# A nanobody against the C-terminal face of a YokE-like PH domain

The most distinctive residue of this site is the target's very last one, a phenylalanine that offers an aromatic ring and exposed backbone just beyond a helix. The target is a YokE-like PH domain-containing protein from Enterococcaceae, possibly one domain of a longer chain, and the binder is a nanobody. All structures and binding outcomes here were computational estimates, and none was measured.

Target sequence: MNEKQLRNKIKNEVGVDLFTGLLKTVAPNISENDYIVSAFDCQHNTTKGSDLALVVATDTKILIATDRFFKKNDLQIINKSQITDMYTADSLFKKHLIIRTNNRTFKIVKIKQNKQLANLISAF

Starting nanobody: QVQLQESGGGLVQAGGSLRLSCVASGRTSSLNAMVWFRQAPGKERKFVAAINERLTRYAESVKGRFTISRDNAKNTVHLQMNSLKPEDTAVYYCHSYSSSDREHYWGKGTQVTVSS

Modelled complex:
């Protein structure tokens, strides 16, 4: 689907109105038959720093789109079966979501829609 | 519709143990993970532990001290809390998502108070 269709689908299915340009990166990987269980603005923390990001989760997969300065946006797709652990670390500074797969760990920080984090954890 | 009911909360001294239970009733076959959250006064709800058919998961702050388990015959999830600390004081909530209902269900919560 396109960016506008995805924004409306997220608003209708999880009640969040997102305005990030990262919707363009996620939208080609969402079909009308997918069911959105969570979506939120955040940052993706890597060894190179922390970049603006969008998490969109369906009942079967998690999509992490990351804004890359002067580069094409990055998209990571994590199928439900690939997840070996998923948890939060709450500190004085931030809520951190950790997603582990067999060969990679994703660190998501500065999550803006806190209810959507709980929705994500409960769906997986 | 699904209803979730927590029990087993109470007052305990630091270093003690409590066992929480969450009983699910109604159309429970469509429930995904069963999840424990907790909320301290003036704070947001925080993830504690979750169980689904494949995995048990724990917040870093409770790993090694808390154990989540499931009794499918009774539609019940337990949270065994050992080596309790004053910072574990919170209302503990049971939560689940139903894919068929497209709904999130919360229990009413059970108070856990850990005195020093």
């Amino acid at each position: 689907m396109n960016e506008k269709q995805l924004r409306n689908k997220i608003k209708n299915e999880v009640g969040v109105d997102l305005f990030t340009g990262l919707l363009k990166t996620v939208a080609p990987n969402i079909s009308e038959n997918d069911y959105i269980v969570s979506a939120f603005d955040c940052q993706h923390n890597t060894t190179k720093g922390s970049d603006l990001a969008l998490v969109v989760a369906t009942d079967t997969k998690i999509l992490i789109a990351t804004d890359r300065f002067f580069k094409k946006n990055d998209l990571q797709i994590i199928n439900k079966s690939q997840i070996t652990d998923m948890y939060t670390a709450d500190s004085l500074f931030k809520k951190h979501l950790i997603i582990r797969t067999n060969n990679r760990t994703f660190k998501i920080v500065k999550i803006k829609q806190n209810k959507q984090l709980a929705n994500l954890i409960s769906a997986f | 519709q699904v209803q979730l009911q927590e029990s087993g909360g109470g007052l305990v001294q630091a270093g003690g143990s409590l066992r929480l239970s969450c009983v699910a009733s109604g159309r429970t076959s469509s429930l995904n993970a069963m999840v424990w959250f907790r909320q301290a006064p003036g704070k947001e709800r925080k993830f504690v532990a979750a169980i689904n058919e494949r995995l048990t998961r724990y917040a870093e702050s409770v790993k090694g001290r808390f154990t989540i388990s499931r009794d499918n015959a009774k539609n019940t999830v337990h949270l065994q809390m050992n080596s309790l600390k004053p910072e574990d004081t919170a209302v503990y909530y049971c939560h689940s998502y139903s894919s068929s209902d497209r709904e999130h269900y919360w229990g009413k919560g059970t108070q856990v108070t850990v005195s020093s």

Residues are numbered sequentially along each chain, without an antibody numbering scheme. Each candidate was made from, and compared with, the best design so far, called the template. Changes always refer to the nanobody.

## The loops around the terminal helix

The first candidate combined Ala33Ser in CDR1 with Leu55Gly in CDR2, and it was predicted to impair binding severely. Ala33 had grazed the target's Ser122 and Phe124, while Leu55 had rested against its Thr84. The candidate could not be placed reliably on the target. Either added polarity near the ring or loss of the leucine side chain could have been responsible.

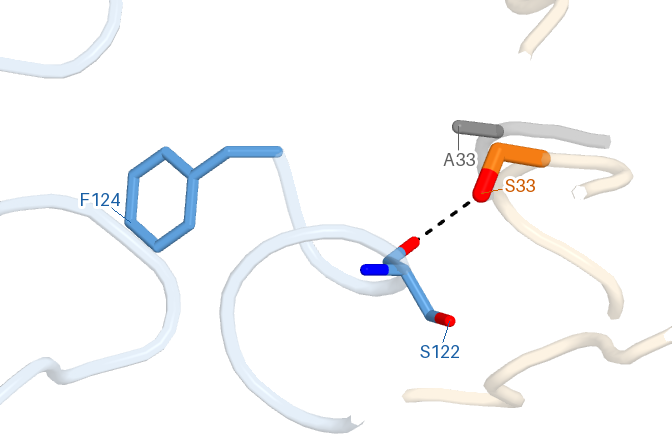
Ala33Ser beside the target's Ser122 and Phe124, with the old side chain gray, the new one orange and target residues blue. Dashes in these pictures mark polar contacts in a single prediction; a bond that most other predictions lack is treated as absent in the text.

Arg102Tyr and His104Asp, both in CDR3, together ranked far lower in the prediction. The arginine had lain against the target's Tyr35 and the histidine against its Asn119. The pair removed a positive charge and added a negative one, but with no dependable model of the complex, their effects could not be separated.

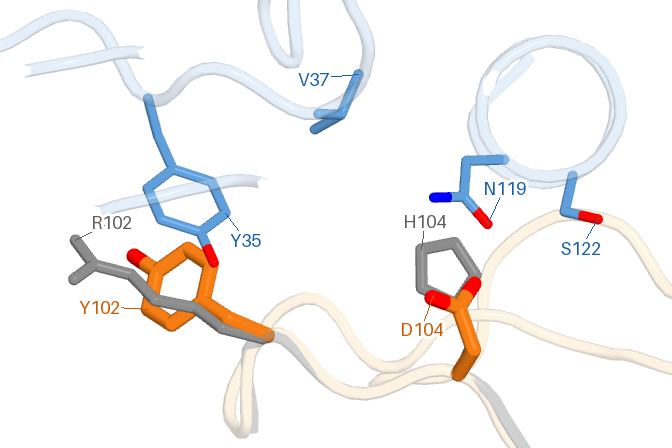
Arg102Tyr and His104Asp on the template's pose, near the target's Tyr35, Val37, Asn119 and Ser122.

With Arg102Met alone, predicted affinity decreased sharply, and the binding position was again uncertain. Methionine is long and flexible but lacks arginine's flat, charged guanidinium group, which often pairs well with aromatic rings. That group may have mattered beside the target's Tyr35.

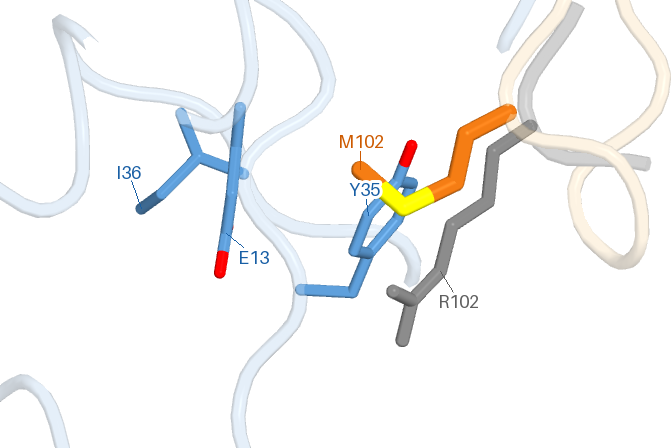
Arg102Met on the template's pose, near the target's Glu13, Tyr35 and Ile36.

Tyr97Leu with His104Gly, another CDR3 pair, was predicted to be very harmful. Tyr97 had covered the target's Val37, Ser122 and Ala123, and His104 had met its Asn119. No convincing complex emerged, perhaps because removing both rings left too little surface against the helix.

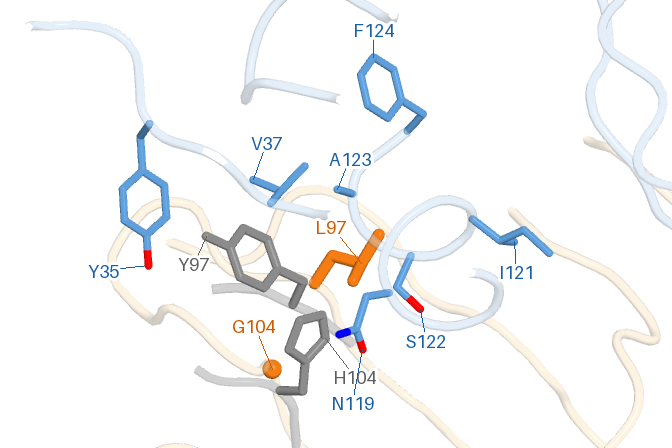
Tyr97Leu and His104Gly on the template's pose, near the target's Val37, Asn119, Ser122 and Ala123.

Asn52Phe in CDR2, paired with Arg102Glu, came out far behind in the prediction. Asn52 had formed a hydrogen bond to the backbone of the target's Phe124, which a phenylalanine side chain cannot do, and glutamate reversed the charge beside the target's Tyr35. Either might explain why the model found no clear placement. The starting design remained the template.

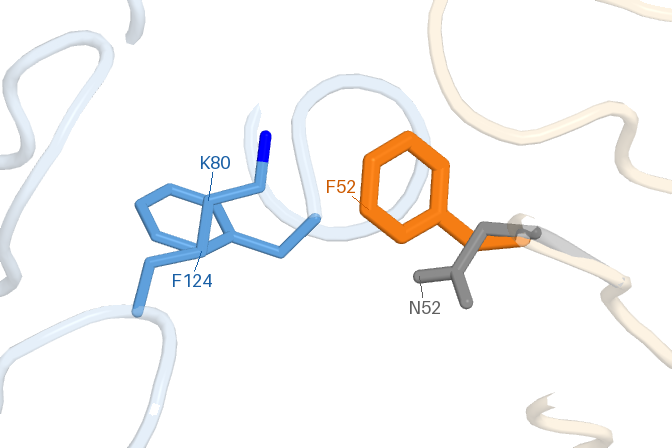
Asn52Phe on the template's pose, near the target's Lys80 and Phe124.

## The patch around Met86 and Phe124

The next candidate carried Arg57Ile and Ala59His in CDR2 and Ser99Pro in CDR3. It was predicted to improve binding greatly and became the template. Arg57 had lain along the target's Asp85 and Met86 and hydrogen-bonded to the backbone of its Ile121 and Phe124. Ile57 gave up those bonds and packed against Met86 and Phe124. His59 reached the target's Thr88 and Ala89 and hydrogen-bonded to its Asp90, whereas alanine had only brushed Thr88. Pro99 lightly touched the target's Asp59, where serine had made no lasting contact.

The nanobody's Ala33, Ala50 and Asn52 also settled against Phe124. Contacts were lost from its Phe47, Lys63 and His104 to the target's Tyr87, Asp85 and Asn119, respectively. Better enclosure of the terminal ring was a plausible source of the gain, although no single change could take the credit.

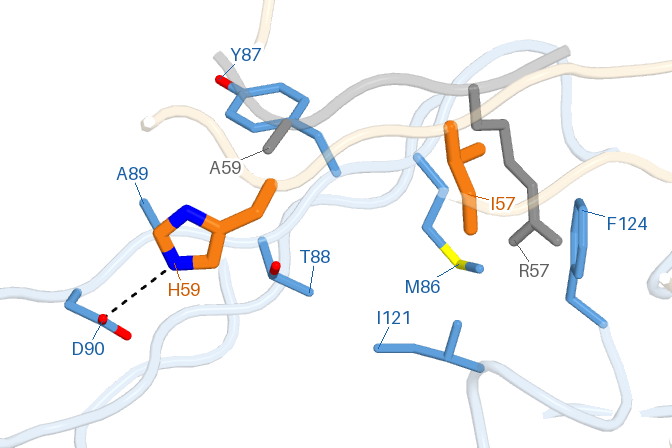
Arg57Ile and Ala59His near the target's Met86, Thr88, Ala89, Asp90 and Phe124.

Arg102Leu ranked lower than this new template in the prediction. Leucine still met the target's Tyr35, but the hydrogen bond from the nanobody's Tyr97 to the target's Asp59 disappeared. Simply touching Tyr35 seemed insufficient, and arginine may also have helped position the rest of CDR3.

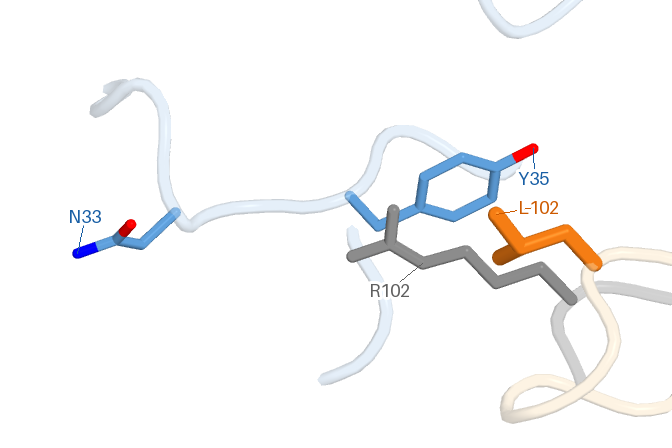
Arg102Leu near the target's Asn33 and Tyr35.

For Glu53Ser and Ile57Gly in CDR2, combined with Ser98Asp in CDR3, predicted affinity fell steeply, and no trustworthy arrangement was found. Neither Glu53 nor Ser98 had held a persistent contact. Ile57 had joined the target's Met86 and Phe124, making its removal the most obvious suspect.

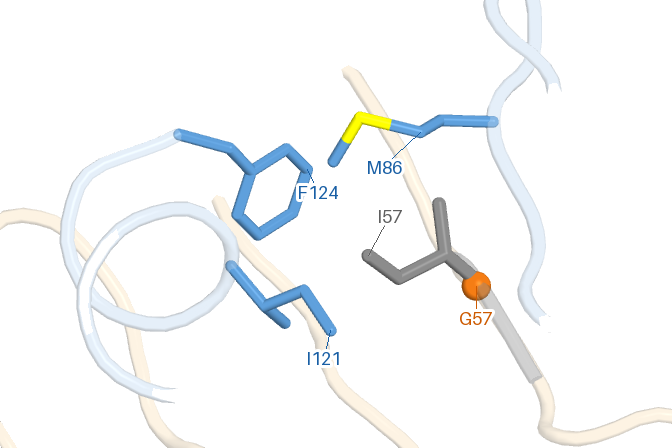
Ile57Gly on the template's pose, near the target's Met86, Ile121 and Phe124.

Asn52Tyr, made on its own, was predicted to be strongly harmful. Asparagine had both touched the target's Phe124 and hydrogen-bonded to its backbone. The tyrosine variant had no well-defined position on the target, suggesting that a larger side chain could not reproduce this close polar fit, even with a hydroxyl.

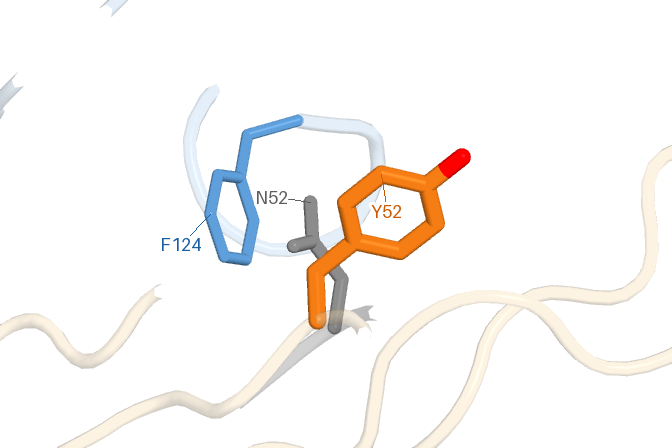
Asn52Tyr on the template's pose, beside the target's Phe124.

Ile57Gly by itself came out far behind in the prediction, so this change was sufficient for a loss like that of the earlier triple. The complex was again unresolved. Glycine probably left a gap beside the target's Met86 and Phe124, and it may also have loosened the nanobody's backbone.

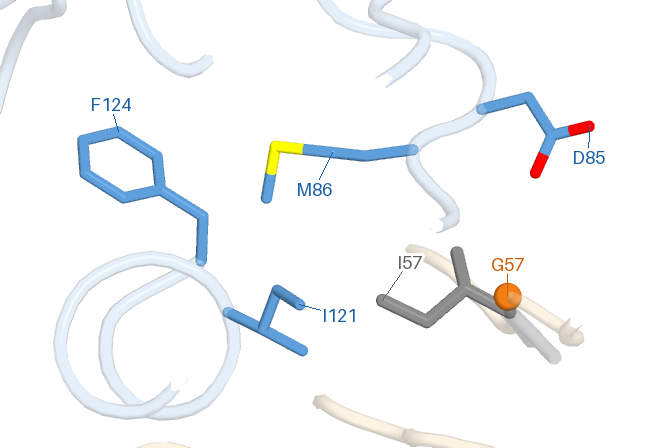
Ile57Gly near the target's Asp85, Met86, Ile121 and Phe124.

Together, Asn52Leu and Arg102Asn were predicted to impair binding badly, and they gave no credible complex. Leucine is close to asparagine in shape, but its side chain cannot hydrogen-bond to the backbone of the target's Phe124. Because the arginine facing the target's Tyr35 was also replaced, this was no clean test of that bond.

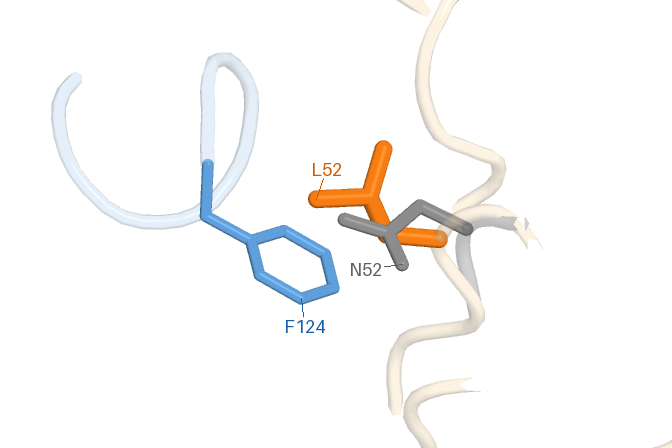
Asn52Leu on the template's pose, beside the target's Phe124.

## The strand at Thr88

Tyr58Phe in CDR2 with Ser98Asp in CDR3 came out ahead in the prediction, and both were carried forward. The nanobody's residue 58 kept its backbone-to-backbone hydrogen bond with the target's Thr88, which needs no side-chain hydroxyl. Asp98, like serine, found no steady partner. The contacts did not explain the gain or show which change produced it.

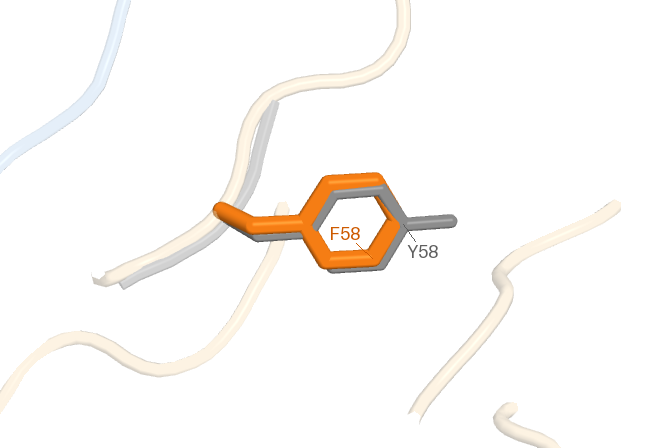
Tyr58Phe, with no target residue close enough to be drawn.

His59Asp increased predicted affinity and joined the template. Histidine had lain against the target's Thr88 and Ala89 and hydrogen-bonded to its Asp90. Aspartate exchanged those contacts for a hydrogen bond to Thr88. A short hydrogen-bond acceptor may have fitted this strand better, even though it touched less of the target.

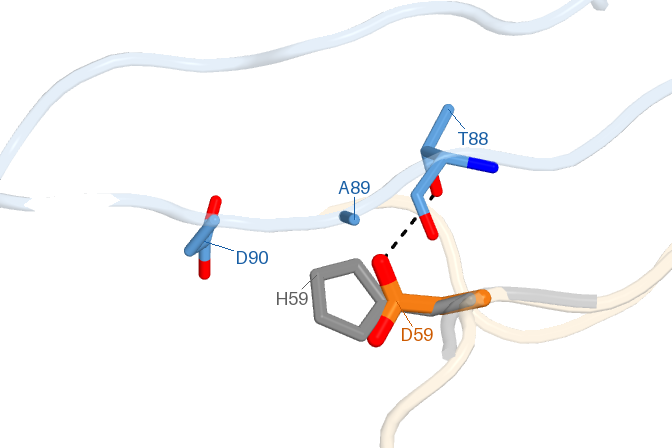
His59Asp near the target's Thr88, Ala89 and Asp90.

## The CDR2 tip and its neighbors

Ile51Phe and Arg54Glu in CDR2, with Arg102Lys, ranked far lower in the prediction. Ile51 had only skimmed the target's Phe124, but Arg54 had hydrogen-bonded to the backbone of its Lys80, Ser81 and Ile83. Glutamate cannot donate such bonds to backbone carbonyls. Lysine kept the charge beside the target's Tyr35 while losing the guanidinium group. The model could not settle on a complex, and the blame could not be apportioned.

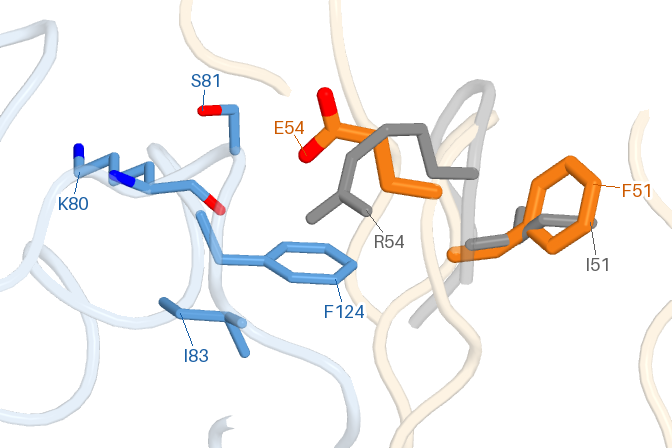
Arg54Glu and Ile51Phe on the template's pose, near the target's Lys80, Ser81, Ile83 and Phe124.

Combining Ile57Asp, Asp59Ala and His104Phe was predicted to be very harmful and left the binding position in doubt. Residue 57 would have brought a charge to the target's nonpolar Met86 and Phe124, and residue 59 could no longer offer a side-chain hydrogen bond to its Thr88. His104, once more against the target's Asn119 in the template, lost its polar ring. Any of these might have contributed.

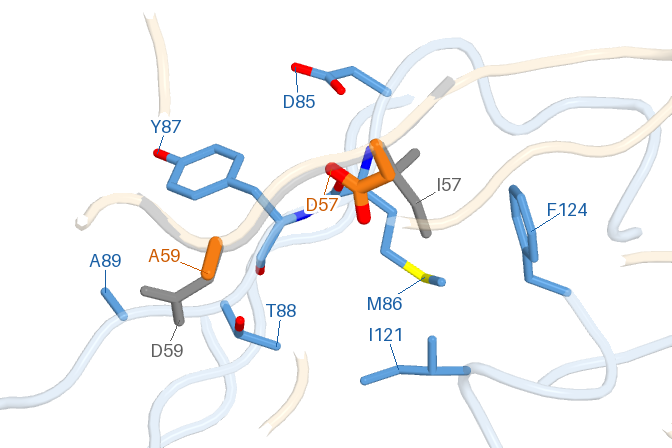
Ile57Asp and Asp59Ala on the template's pose, near the target's Met86, Thr88 and Phe124.

Predicted affinity dropped far below the template's with Arg54Phe, Asp59Gln and Arg102His. Phe54 made no stable contact, abandoning arginine's backbone bonds. Gln59 touched the target's Thr88 without the hydrogen bond, His102 stayed against its Tyr35, and the nanobody's Lys46 lost contact with the target's Lys95. The missing hydrogen bonds offered a likely explanation, though no change was isolated.

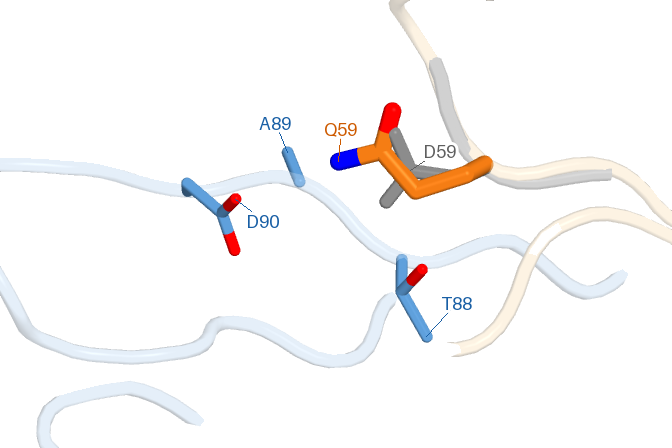
Asp59Gln near the target's Thr88, Ala89 and Asp90.

Arg54Tyr, Phe58Leu and Tyr97Phe together came out well behind in the prediction, a large loss. Tyr54 held none of arginine's contacts, while Leu58, like phenylalanine, only brushed the target's Met86, Tyr87 and Thr88. Phe97 kept the target's Val37 and Ala123 and reached its Tyr35, but lost Ser122 and the hydrogen bond to the target's Asp59. The nanobody's Ala33, Glu44 and Lys46 also lost packing against the target's Phe124, Asn114 and Lys95, respectively. Removing polar anchors from both CDR2 and CDR3 may have unsettled the wider interface.

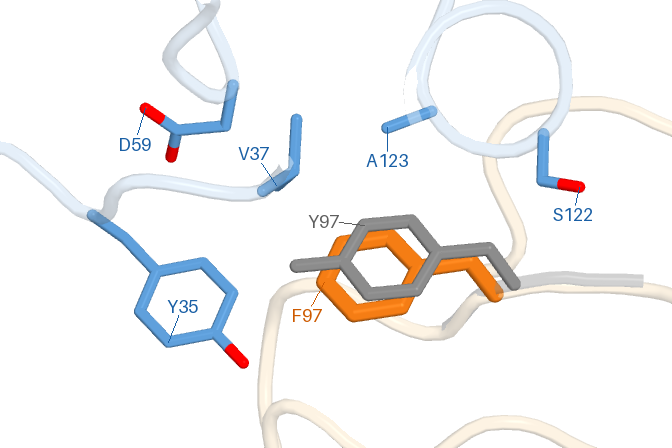
Tyr97Phe near the target's Tyr35, Val37, Asp59, Ser122 and Ala123.

Ile57Val was predicted to impair binding greatly. Valine still touched the target's Met86 and Phe124. Elsewhere, the nanobody's Val35 gained contact with the target's Ser122, and its Glu44 lost packing against the target's Asn114. These shifts hardly explained so large an effect, although isoleucine's extra carbon may have filled the space more completely.

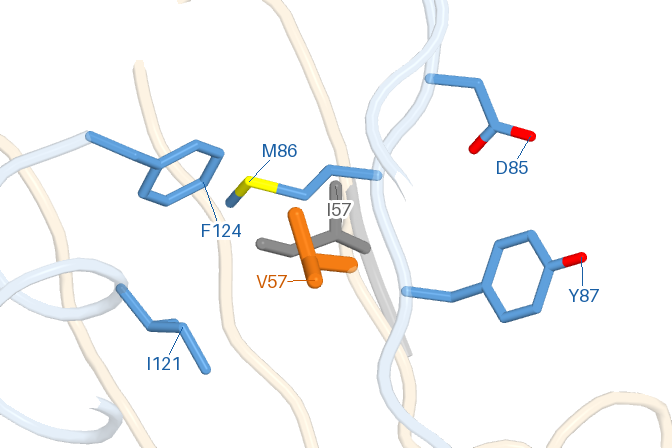
Ile57Val near the target's Met86, Tyr87, Ile121 and Phe124.

Ile51Val was predicted to be harmless, ranking about level with the template, and was not carried forward. Both side chains made only a glancing contact with the target's Phe124. The same trimming that had been costly at position 57 was tolerated here, probably because this residue contributed little to the interface.

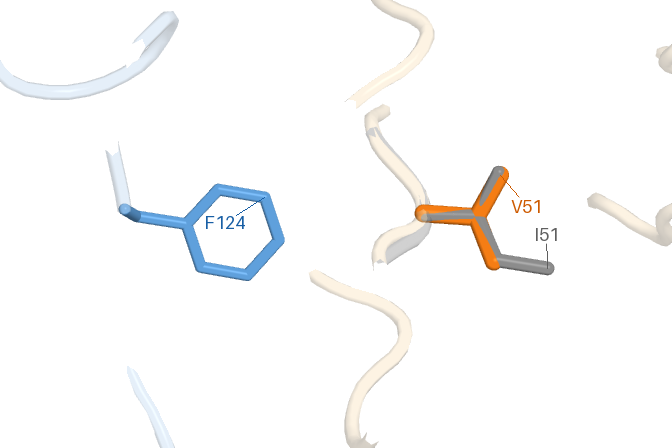
Ile51Val beside the target's Phe124.

## The whole interface

The best design was the template produced by His59Asp. Relative to the start, it carried Arg57Ile, Tyr58Phe, Ala59Asp, Ser98Asp and Ser99Pro. It ranked far higher in predicted binding, and its interface was modelled with confidence.

Final nanobody: QVQLQESGGGLVQAGGSLRLSCVASGRTSSLNAMVWFRQAPGKERKFVAAINERLTIFDESVKGRFTISRDNAKNTVHLQMNSLKPEDTAVYYCHSYDPSDREHYWGKGTQVTVSS

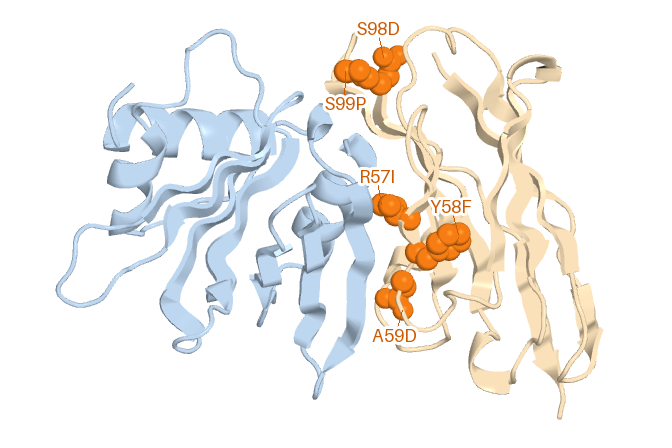
The final complex, with the target pale blue, the nanobody pale orange and the side chains that differ from the start as orange spheres.

The predictions favored a close fit around the target's Phe124, supplied by the nanobody's Ala33, Ala50, Asn52, Leu55 and Ile57. Position 57 did best with isoleucine reaching both Met86 and Phe124, and position 52 with a small amide bonding to the terminal residue's backbone.

Around that center, they favored specific polar partners. The nanobody's Arg54 bonded to the target's backbone at Lys80, Ser81 and Ile83, and its Asp59 to the target's Thr88. Its Tyr97 combined ring packing on the helix with a hydrogen bond to the target's Asp59, and its Arg102 faced the target's Tyr35. Support for Arg54 and Tyr97 came only from combined changes. Framework contacts, including Phe47 on the target's Thr88 and Ile121 and Lys46 paired with its Asp90, were never varied.

The predictions argued against shortening Ile57, enlarging Asn52 or replacing Arg102 with a nonpolar side chain and, less directly, against removing the hydrogen-bonding groups at positions 54, 59 and 97.